# Substitutions in a minibinder against a DUF1307 domain-containing protein

The target is a DUF1307 domain-containing protein from Erysipelotrichaceae.

Target sequence: MKKFLAFACAAVLLAGCGSSEPKKETKTCSMEEAGMKMSIKMDAEDDVIKKMEMSYVFPGSMLGGDVSKLKEDDLKTMGDAVLSQLGIKEGEGIAAVFKADGKDLKATINIDLTKADTDILKKQFKMEGNTKNIKLSETVKSGEADGATCK

Starting binder: MKKEKAKELLEKAIEALKAGNFMKAIPYYLAFQAIINIRLIYEDKEEVKEFYEENKELYREYLEALEEQ

Predicted structure:
Amino acid sequence: MKKFLAFACAAVLLAGCGSSEPKKETKTCSMEEAGMKMSIKMDAEDDVIKKMEMSYVFPGSMLGGDVSKLKEDDLKTMGDAVLSQLGIKEGEGIAAVFKADGKDLKATINIDLTKADTDILKKQFKMEGNTKNIKLSETVKSGEADGATCK
Amino acid sequence: MKKEKAKELLEKAIEALKAGNFMKAIPYYLAFQAIINIRLIYEDKEEVKEFYEENKELYREYLEALEEQ
Repeated sequence: MKKFLAFACAAVLLAGCGSSEPKKETKTCSMEEAGMKMSIKMDAEDDVIKKMEMSYVFPGSMLGGDVSKLKEDDLKTMGDAVLSQLGIKEGEGIAAVFKADGKDLKATINIDLTKADTDILKKQFKMEGNTKNIKLSETVKSGEADGATCK
Repeated sequence: MKKEKAKELLEKAIEALKAGNFMKAIPYYLAFQAIINIRLIYEDKEEVKEFYEENKELYREYLEALEEQ
């Protein structure tokens, strides 16, 4: 199986310009896997990813329950336990939220690559290379090669 | 409780981890744990206990695959 979200630190030349303002760009790559919806929104400056938001939607029918009947505190407790068991810890630059989306469950993981610890990003999210220099263009290309639709 | 689906999801998470694809493993494991935790919230702890007793070797395989990442 090919890596869906492979973060290769490619040797992509940064185009310099005469402006002191970075060139900002946002891309969202989405894919459906075994009935589960997945997307990743990436905010970049000069083709370097600064923030990522990973979103997952799980059908309530798959989970055997109506997620809308779960209380907010139950969703928080579940989310904390599940992420801990994945080895994903919330911290500086890493936040996660579980919410009901109608009868479905939505999980969102937000990563600020400018604040998150590099060792944590490599260990918990298996990011390769320099996590401060992951290129949006290469990430989009890799996602599309793996079957994602990026806009 | 969706025991067969939970087992299937855990197996798919293991498969993804062994293939070196941690990002693919995440949604499978999240769904698996959501099934488990929904039953725990509804206080149906006996079904969850039975699942882990019946599948403890599979869960050990998951933990080993995760550690090898």

All structures and binding outcomes here are computed predictions, not measurements.

## N21L + Y28W

Carrying N21L + Y28W, the modelled complex appears less stable than that of the starting design, which remains the incumbent. Binder Trp28 retains the packing against target Glu33, Ala34 and Met36 but loses the tyrosine's hydrogen bond to Glu33. Binder Leu21 likewise forfeits a bond to the backbone of target Lys2, so either loss could matter.

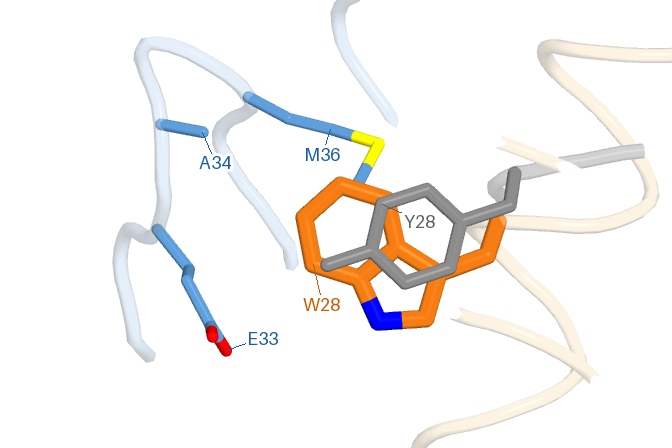
Y28W beside target Glu33, Ala34 and Met36, with the old side chain gray, the new one orange and target residues blue. Here and below, any dashes link polar atoms that lie close in one sampled model; the text counts only contacts that most of the models share.

## I26L + A34S

Compared with the incumbent, I26L + A34S produces tighter predicted binding and is carried forward. In the binder's second helix, Leu26 keeps the contact with target Tyr56 and adds Met54, perhaps because its branching better suits these strand residues. Binder Ser34 meets target Leu63 as alanine did.

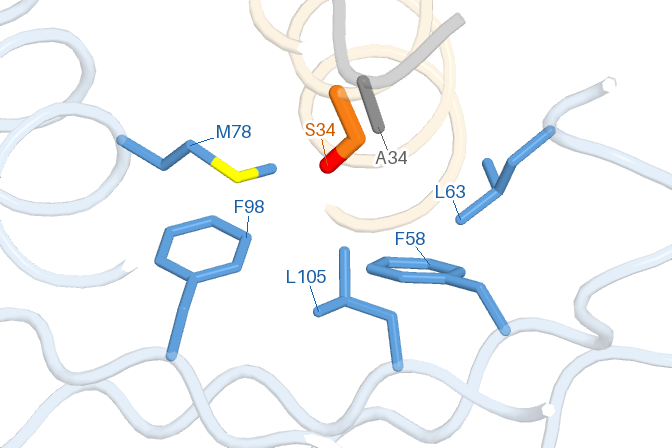
A34S with target Phe58, Leu63, Met78, Phe98 and Leu105.

## L30Y + I38V

The predicted effect of L30Y + I38V is highly unfavorable for binding. The mutant cannot be placed reliably on the target. In the incumbent, binder Leu30 nestles against target Tyr56, Phe58 and Val82, and binder Ile38 against target Leu63 and Leu70. Tyrosine may crowd the first hydrophobic patch, while valine may underfill the second.

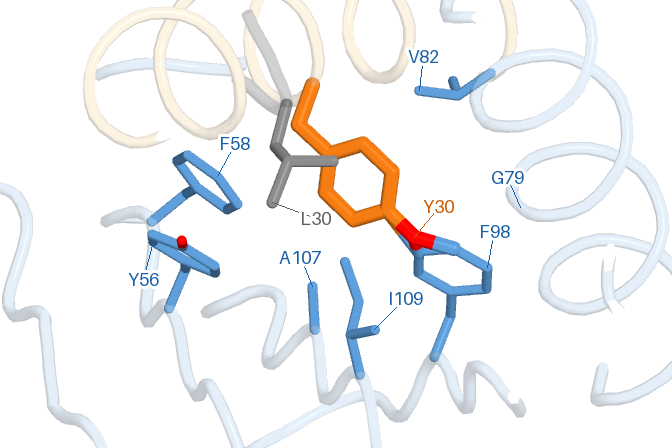
L30Y among target Tyr56, Phe58, Val82 and Phe98.

## A19Y + Y42R

As far as predicted binding goes, A19Y + Y42R is roughly neutral, and the incumbent stays. Binder position 19 makes no lasting contact with either side chain, and position 42 merely trades a glancing contact with target Asp66 for one with Gly64.

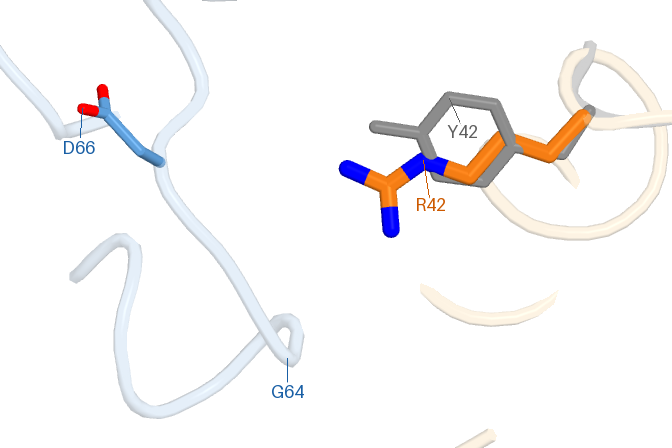
Y42R near target Gly64 and Asp66.

## L30S + I35L

L30S + I35L is expected to weaken binding greatly. Binder Ser30 retains target Phe58 but loses Tyr56 and Val82, and the binder shifts position. Since binder Leu35 still meets target Leu63, the small polar serine is the likelier cause, though it is not tested alone.

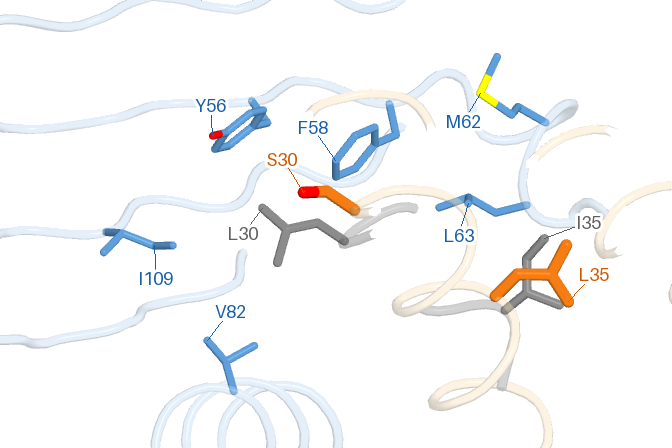
L30S + I35L with target Tyr56, Phe58, Leu63 and Val82.

## I41K + Q69E

With I41K + Q69E, the modelled complex appears far less stable than the incumbent's. Binder Lys41 forms a salt bridge with target Asp74, but gives up isoleucine's contacts with Leu70 and Met78 and approaches the like-charged Lys71. Binder Glu69 only grazes target Lys123 and Lys126, whereas glutamine rested against the latter. The ion pair apparently cannot repay the lost packing.

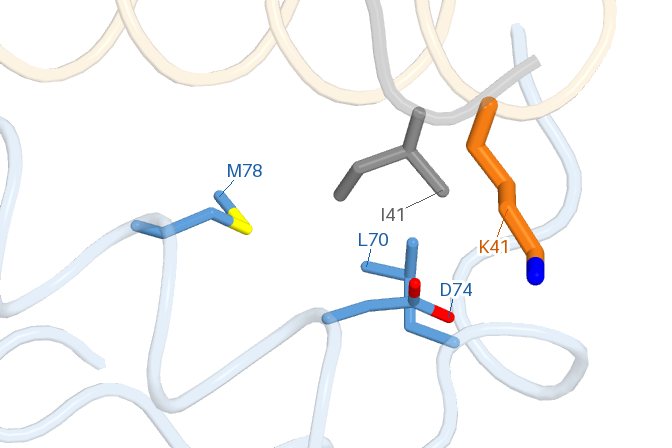
I41K beside target Leu70, Asp74 and Met78.

## M23S + Q69N

M23S + Q69N gives tighter predicted binding and becomes the incumbent. Binder Ser23 surrenders methionine's contacts with target Ile40 and Met54, only brushing Met38, and the terminal Asn69 has little hold on target Lys126. These losses do not explain the gain. Elsewhere, however, binder Leu26 reaches target Phe125 and binder Gln33 hydrogen-bonds to target Gln85, suggesting that the helix settles differently.

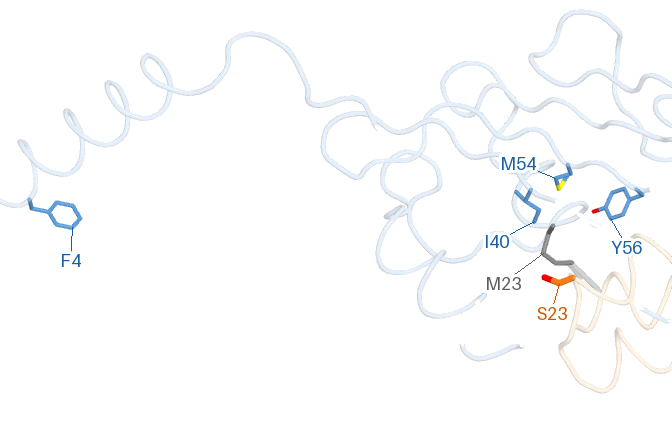
M23S with target Ile40, Met54 and Tyr56.

## L9R + I41V

The computed effect of L9R + I41V on binding is strongly unfavorable. Arg9, in the binder's first helix, keeps contact with target Met62 and adds a hydrogen bond to its backbone. The shorter binder Val41 loses target Met78, as does binder Ile38, so thinner hydrophobic packing may be responsible.

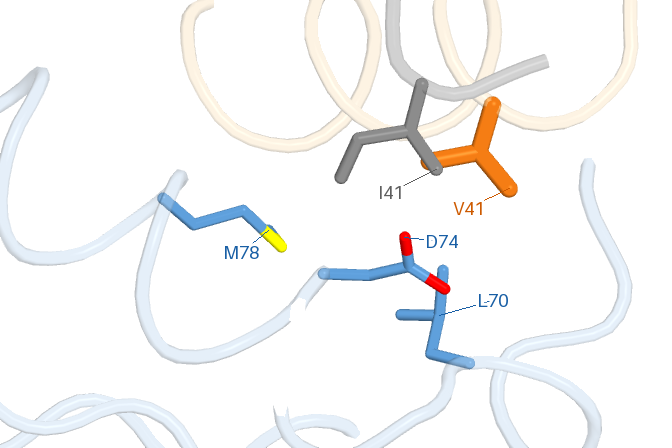
I41V against target Leu70, Asp74 and Met78.

## Q33E + N69P

For predicted binding, Q33E + N69P is detrimental. Binder Glu33 still lies against target Gln85 but loses the hydrogen bond, possibly leaving a charge poorly compensated. Binder Pro69 drops an already faint contact with target Lys126.

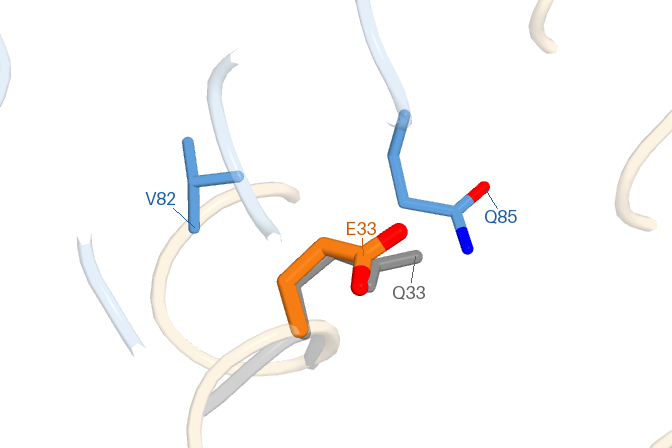
Q33E near target Val82 and Gln85.

## L9R + A31L

L9R + A31L is expected to weaken binding. Binder Leu31 extends alanine's contact with target Phe58 to Met36, Met62 and Leu63, yet binder Ser34 loses target Leu63 and binder Arg9 scarcely reaches target Met62. The added bulk may displace neighbors rather than fill a cavity.

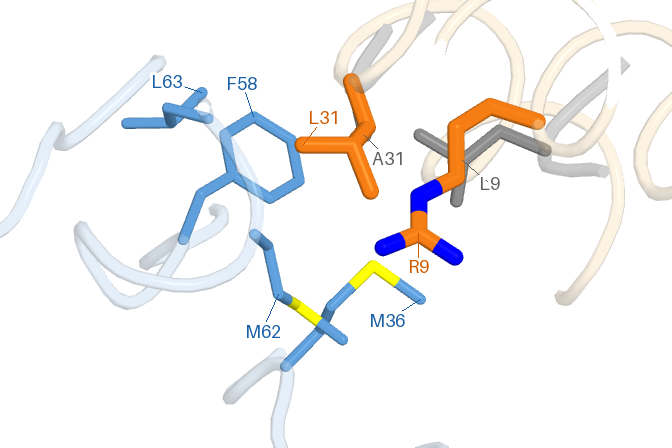
A31L and L9R with target Met36, Phe58, Met62 and Leu63.

## I35A + N69G

Carrying I35A + N69G, the complex is predicted to be less stable than the incumbent's. Binder Ala35 still touches target Leu63, though with less hydrophobic surface to offer, and Gly69 remains marginal. Binder Leu26 also loses target Tyr56, which hints at a wider loosening.

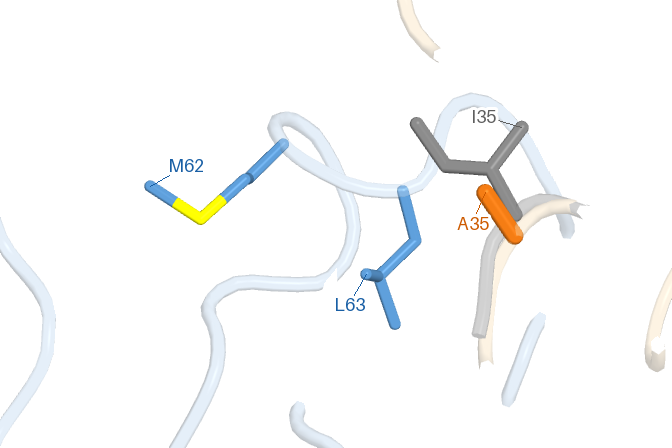
I35A beside target Met62 and Leu63.

## L30P + L66F

Relative to the incumbent, L30P + L66F produces far looser predicted binding, with no dependable bound arrangement. Proline replaces the well-packed binder Leu30 and probably distorts the second helix. Phenylalanine may also disturb the third, where binder Leu66 holds target Lys126 through packing and a backbone hydrogen bond.

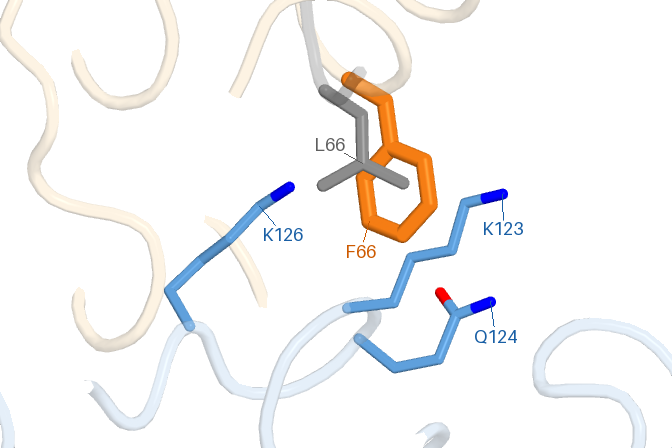
L66F with target Lys123, Gln124 and Lys126.

## K5E + Q33K

The predicted effect of K5E + Q33K is unfavorable for binding. Binder Glu5 only skims target Met62, against which lysine packed, and binder Lys33 loses the hydrogen bond and most contact with target Gln85. Both charges have now accompanied a decline at position 33, suggesting that it prefers an uncharged residue.

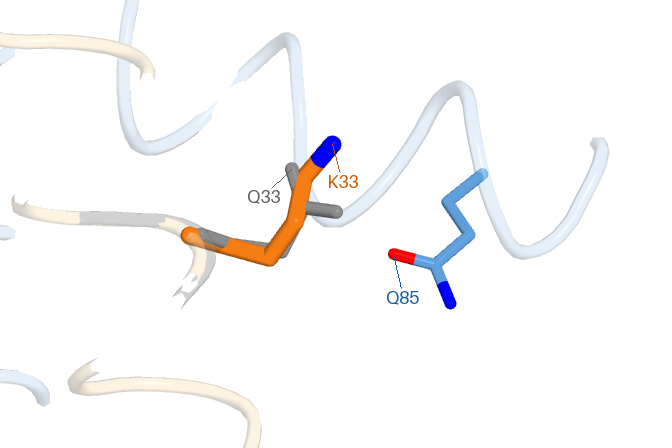
Q33K beside target Gln85.

## P27A + I41F

In terms of predicted binding, P27A + I41F is detrimental. Binder Ala27 preserves proline's contacts with target Met36, Met38 and Tyr56. Binder Phe41 exchanges target Leu70 for Thr77, while binder Ile38 loses target Met78. Position 41 may therefore need the right shape as well as hydrophobicity.

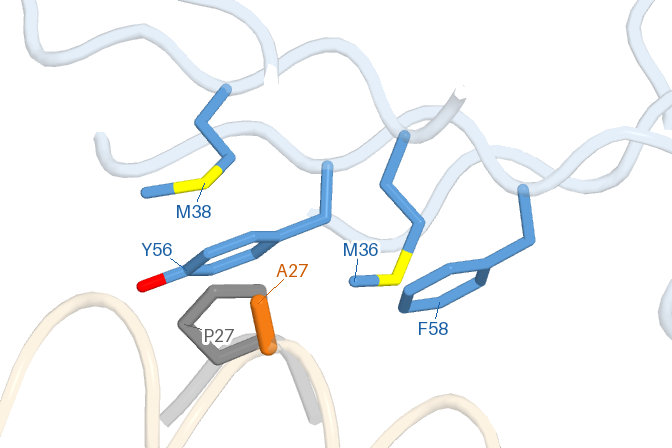
P27A with target Met36, Met38, Tyr56 and Phe58.

## P27G + Q33L

P27G + Q33L is expected to improve binding, and this mutant becomes the incumbent. Binder Leu33 gives up the hydrogen bond to target Gln85 but packs against both Gln85 and Val82, a hydrophobic alternative the charged variants lacked. Binder Gly27 makes only light contact, while the backbone of binder Ser23 gains a hydrogen bond to target Tyr56. Glycine may permit a closer approach, but neither substitution is isolated.

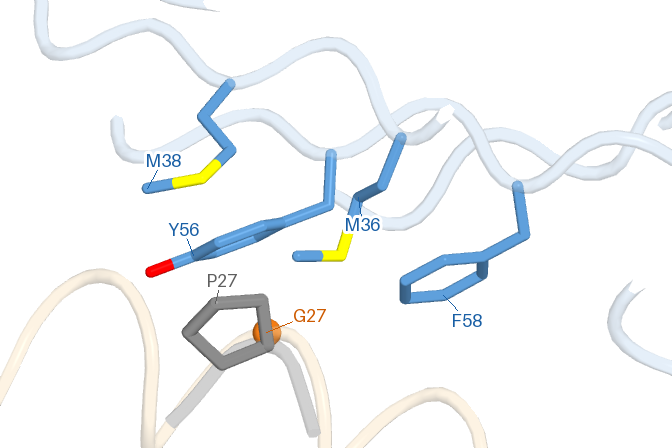
P27G facing target Met36, Met38, Tyr56 and Phe58.

## K5V + F22A

With K5V + F22A, the modelled complex appears about as stable as the incumbent's, which is retained. Binder Val5 trades lysine's backbone hydrogen bond with target Ser61 for packing against Leu63. Binder Ala22 loses target Gln124 and Phe125 but keeps Lys126. The aromatic ring may be dispensable, unless valine masks its loss.

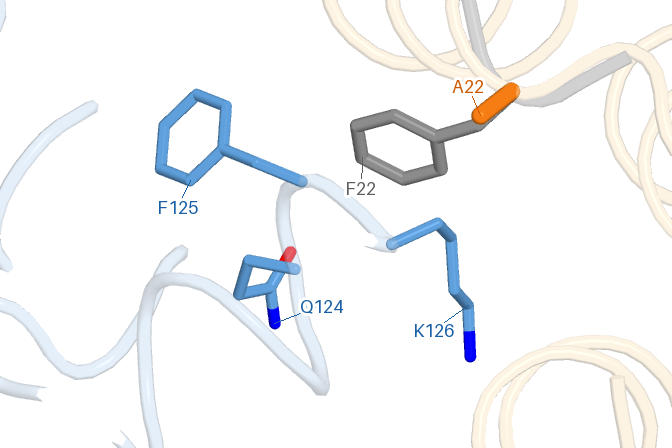
F22A beside target Gln124, Phe125 and Lys126.

## K5R + L66V

K5R + L66V yields essentially equivalent predicted binding and is not adopted. Binder Arg5 lies against target Met62 instead of Ser61 and Gly64. Binder Val66 loses its packing against target Lys126 but preserves the backbone hydrogen bond, and a new salt bridge from binder Glu67 to target Lys123 may compensate.

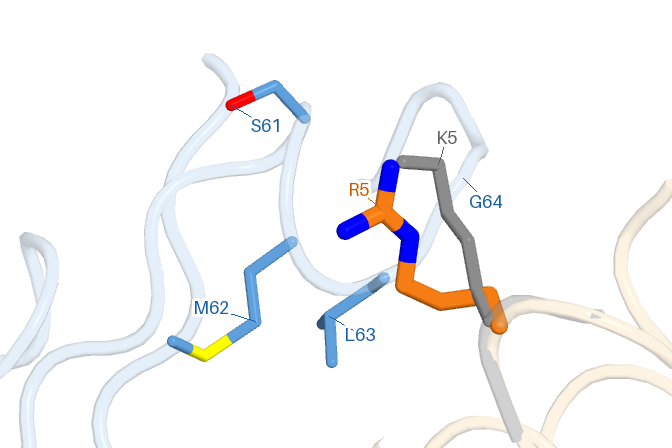
K5R with target Ser61, Met62, Leu63 and Gly64.

## A31L + N37D

The computed effect of A31L + N37D is very unfavorable for binding. Binder Leu31 adds target Met62 to its Phe58 contact, while binder Leu9 loses that methionine, again suggesting crowding. Binder Asp37 loses asparagine's hydrogen bond to target Gln85 and sets a charge against hydrophobic Met78, plausibly a further cost.

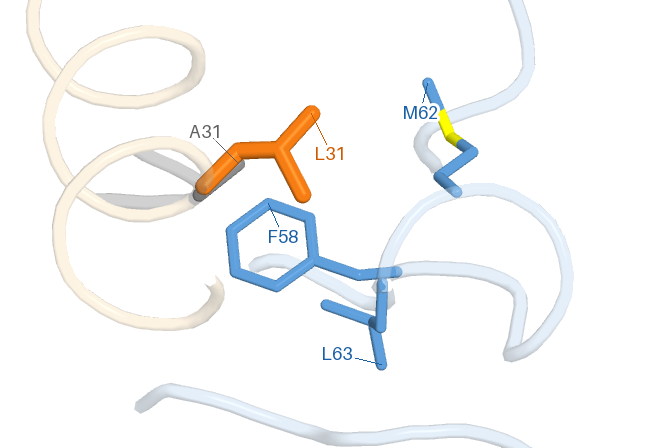
A31L against target Phe58, Met62 and Leu63.

## K5L + L26M

As far as predicted binding goes, K5L + L26M is about neutral, leaving the incumbent in place. Binder Leu5 replaces the bond to target Ser61 with packing against Met62 and Leu63. Binder Met26 loses target Met54 but keeps Tyr56 and Phe125, which may suffice.

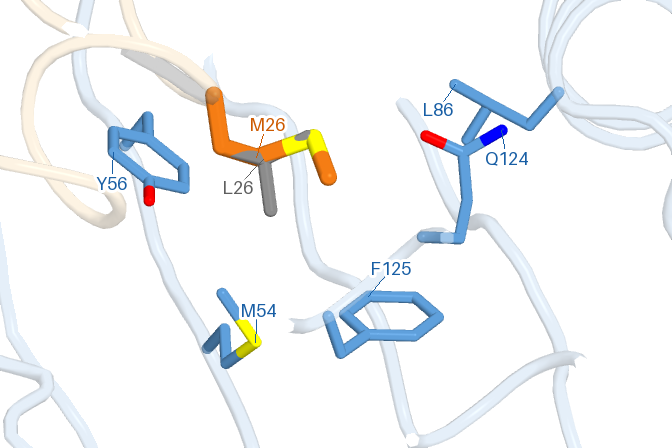
L26M among target Met54, Tyr56 and Phe125.

## What the target asks of a binder

The best design carries M23S + I26L + P27G + Q33L + A34S + Q69N. Its modelled interface is confident, and its predicted binding is far better than the starting design's.

Final binder: MKKEKAKELLEKAIEALKAGNFSKALGYYLAFLSIINIRLIYEDKEEVKEFYEENKELYREYLEALEEN

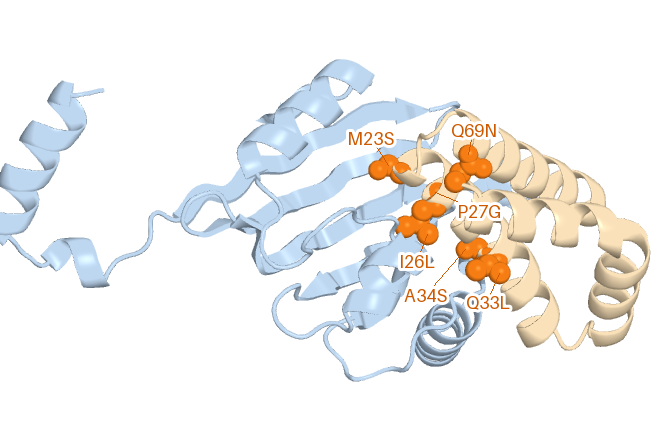
The final complex, with the target pale blue, the binder pale orange and side chains that differ from the start as orange spheres.

The predictions favor a largely hydrophobic second helix with closely fitted side chains, although paired substitutions make each preference an inference. Binder Leu30 belongs against target Tyr56 and Phe58, and Ile41 against target Met78; every mutant replacing either fares worse. Binder position 26 suits leucine or methionine beside target Tyr56 and Phe125, and position 33 suits leucine beside target Val82. Isoleucines at binder positions 35 and 38 cover target Leu63 and Leu70, respectively.

Small residues are favored between these anchors: binder Ser23, Gly27, Ala31 and Ser34. The hydrogen bonds from binder Tyr28 to target Glu33 and from binder Asn37 to target Gln85 appear worth keeping, whereas binder position 5 accepts several side chains. The predictions discourage bulk at binder position 31, proline at 30, and charge at 9, 33, 37 or 41.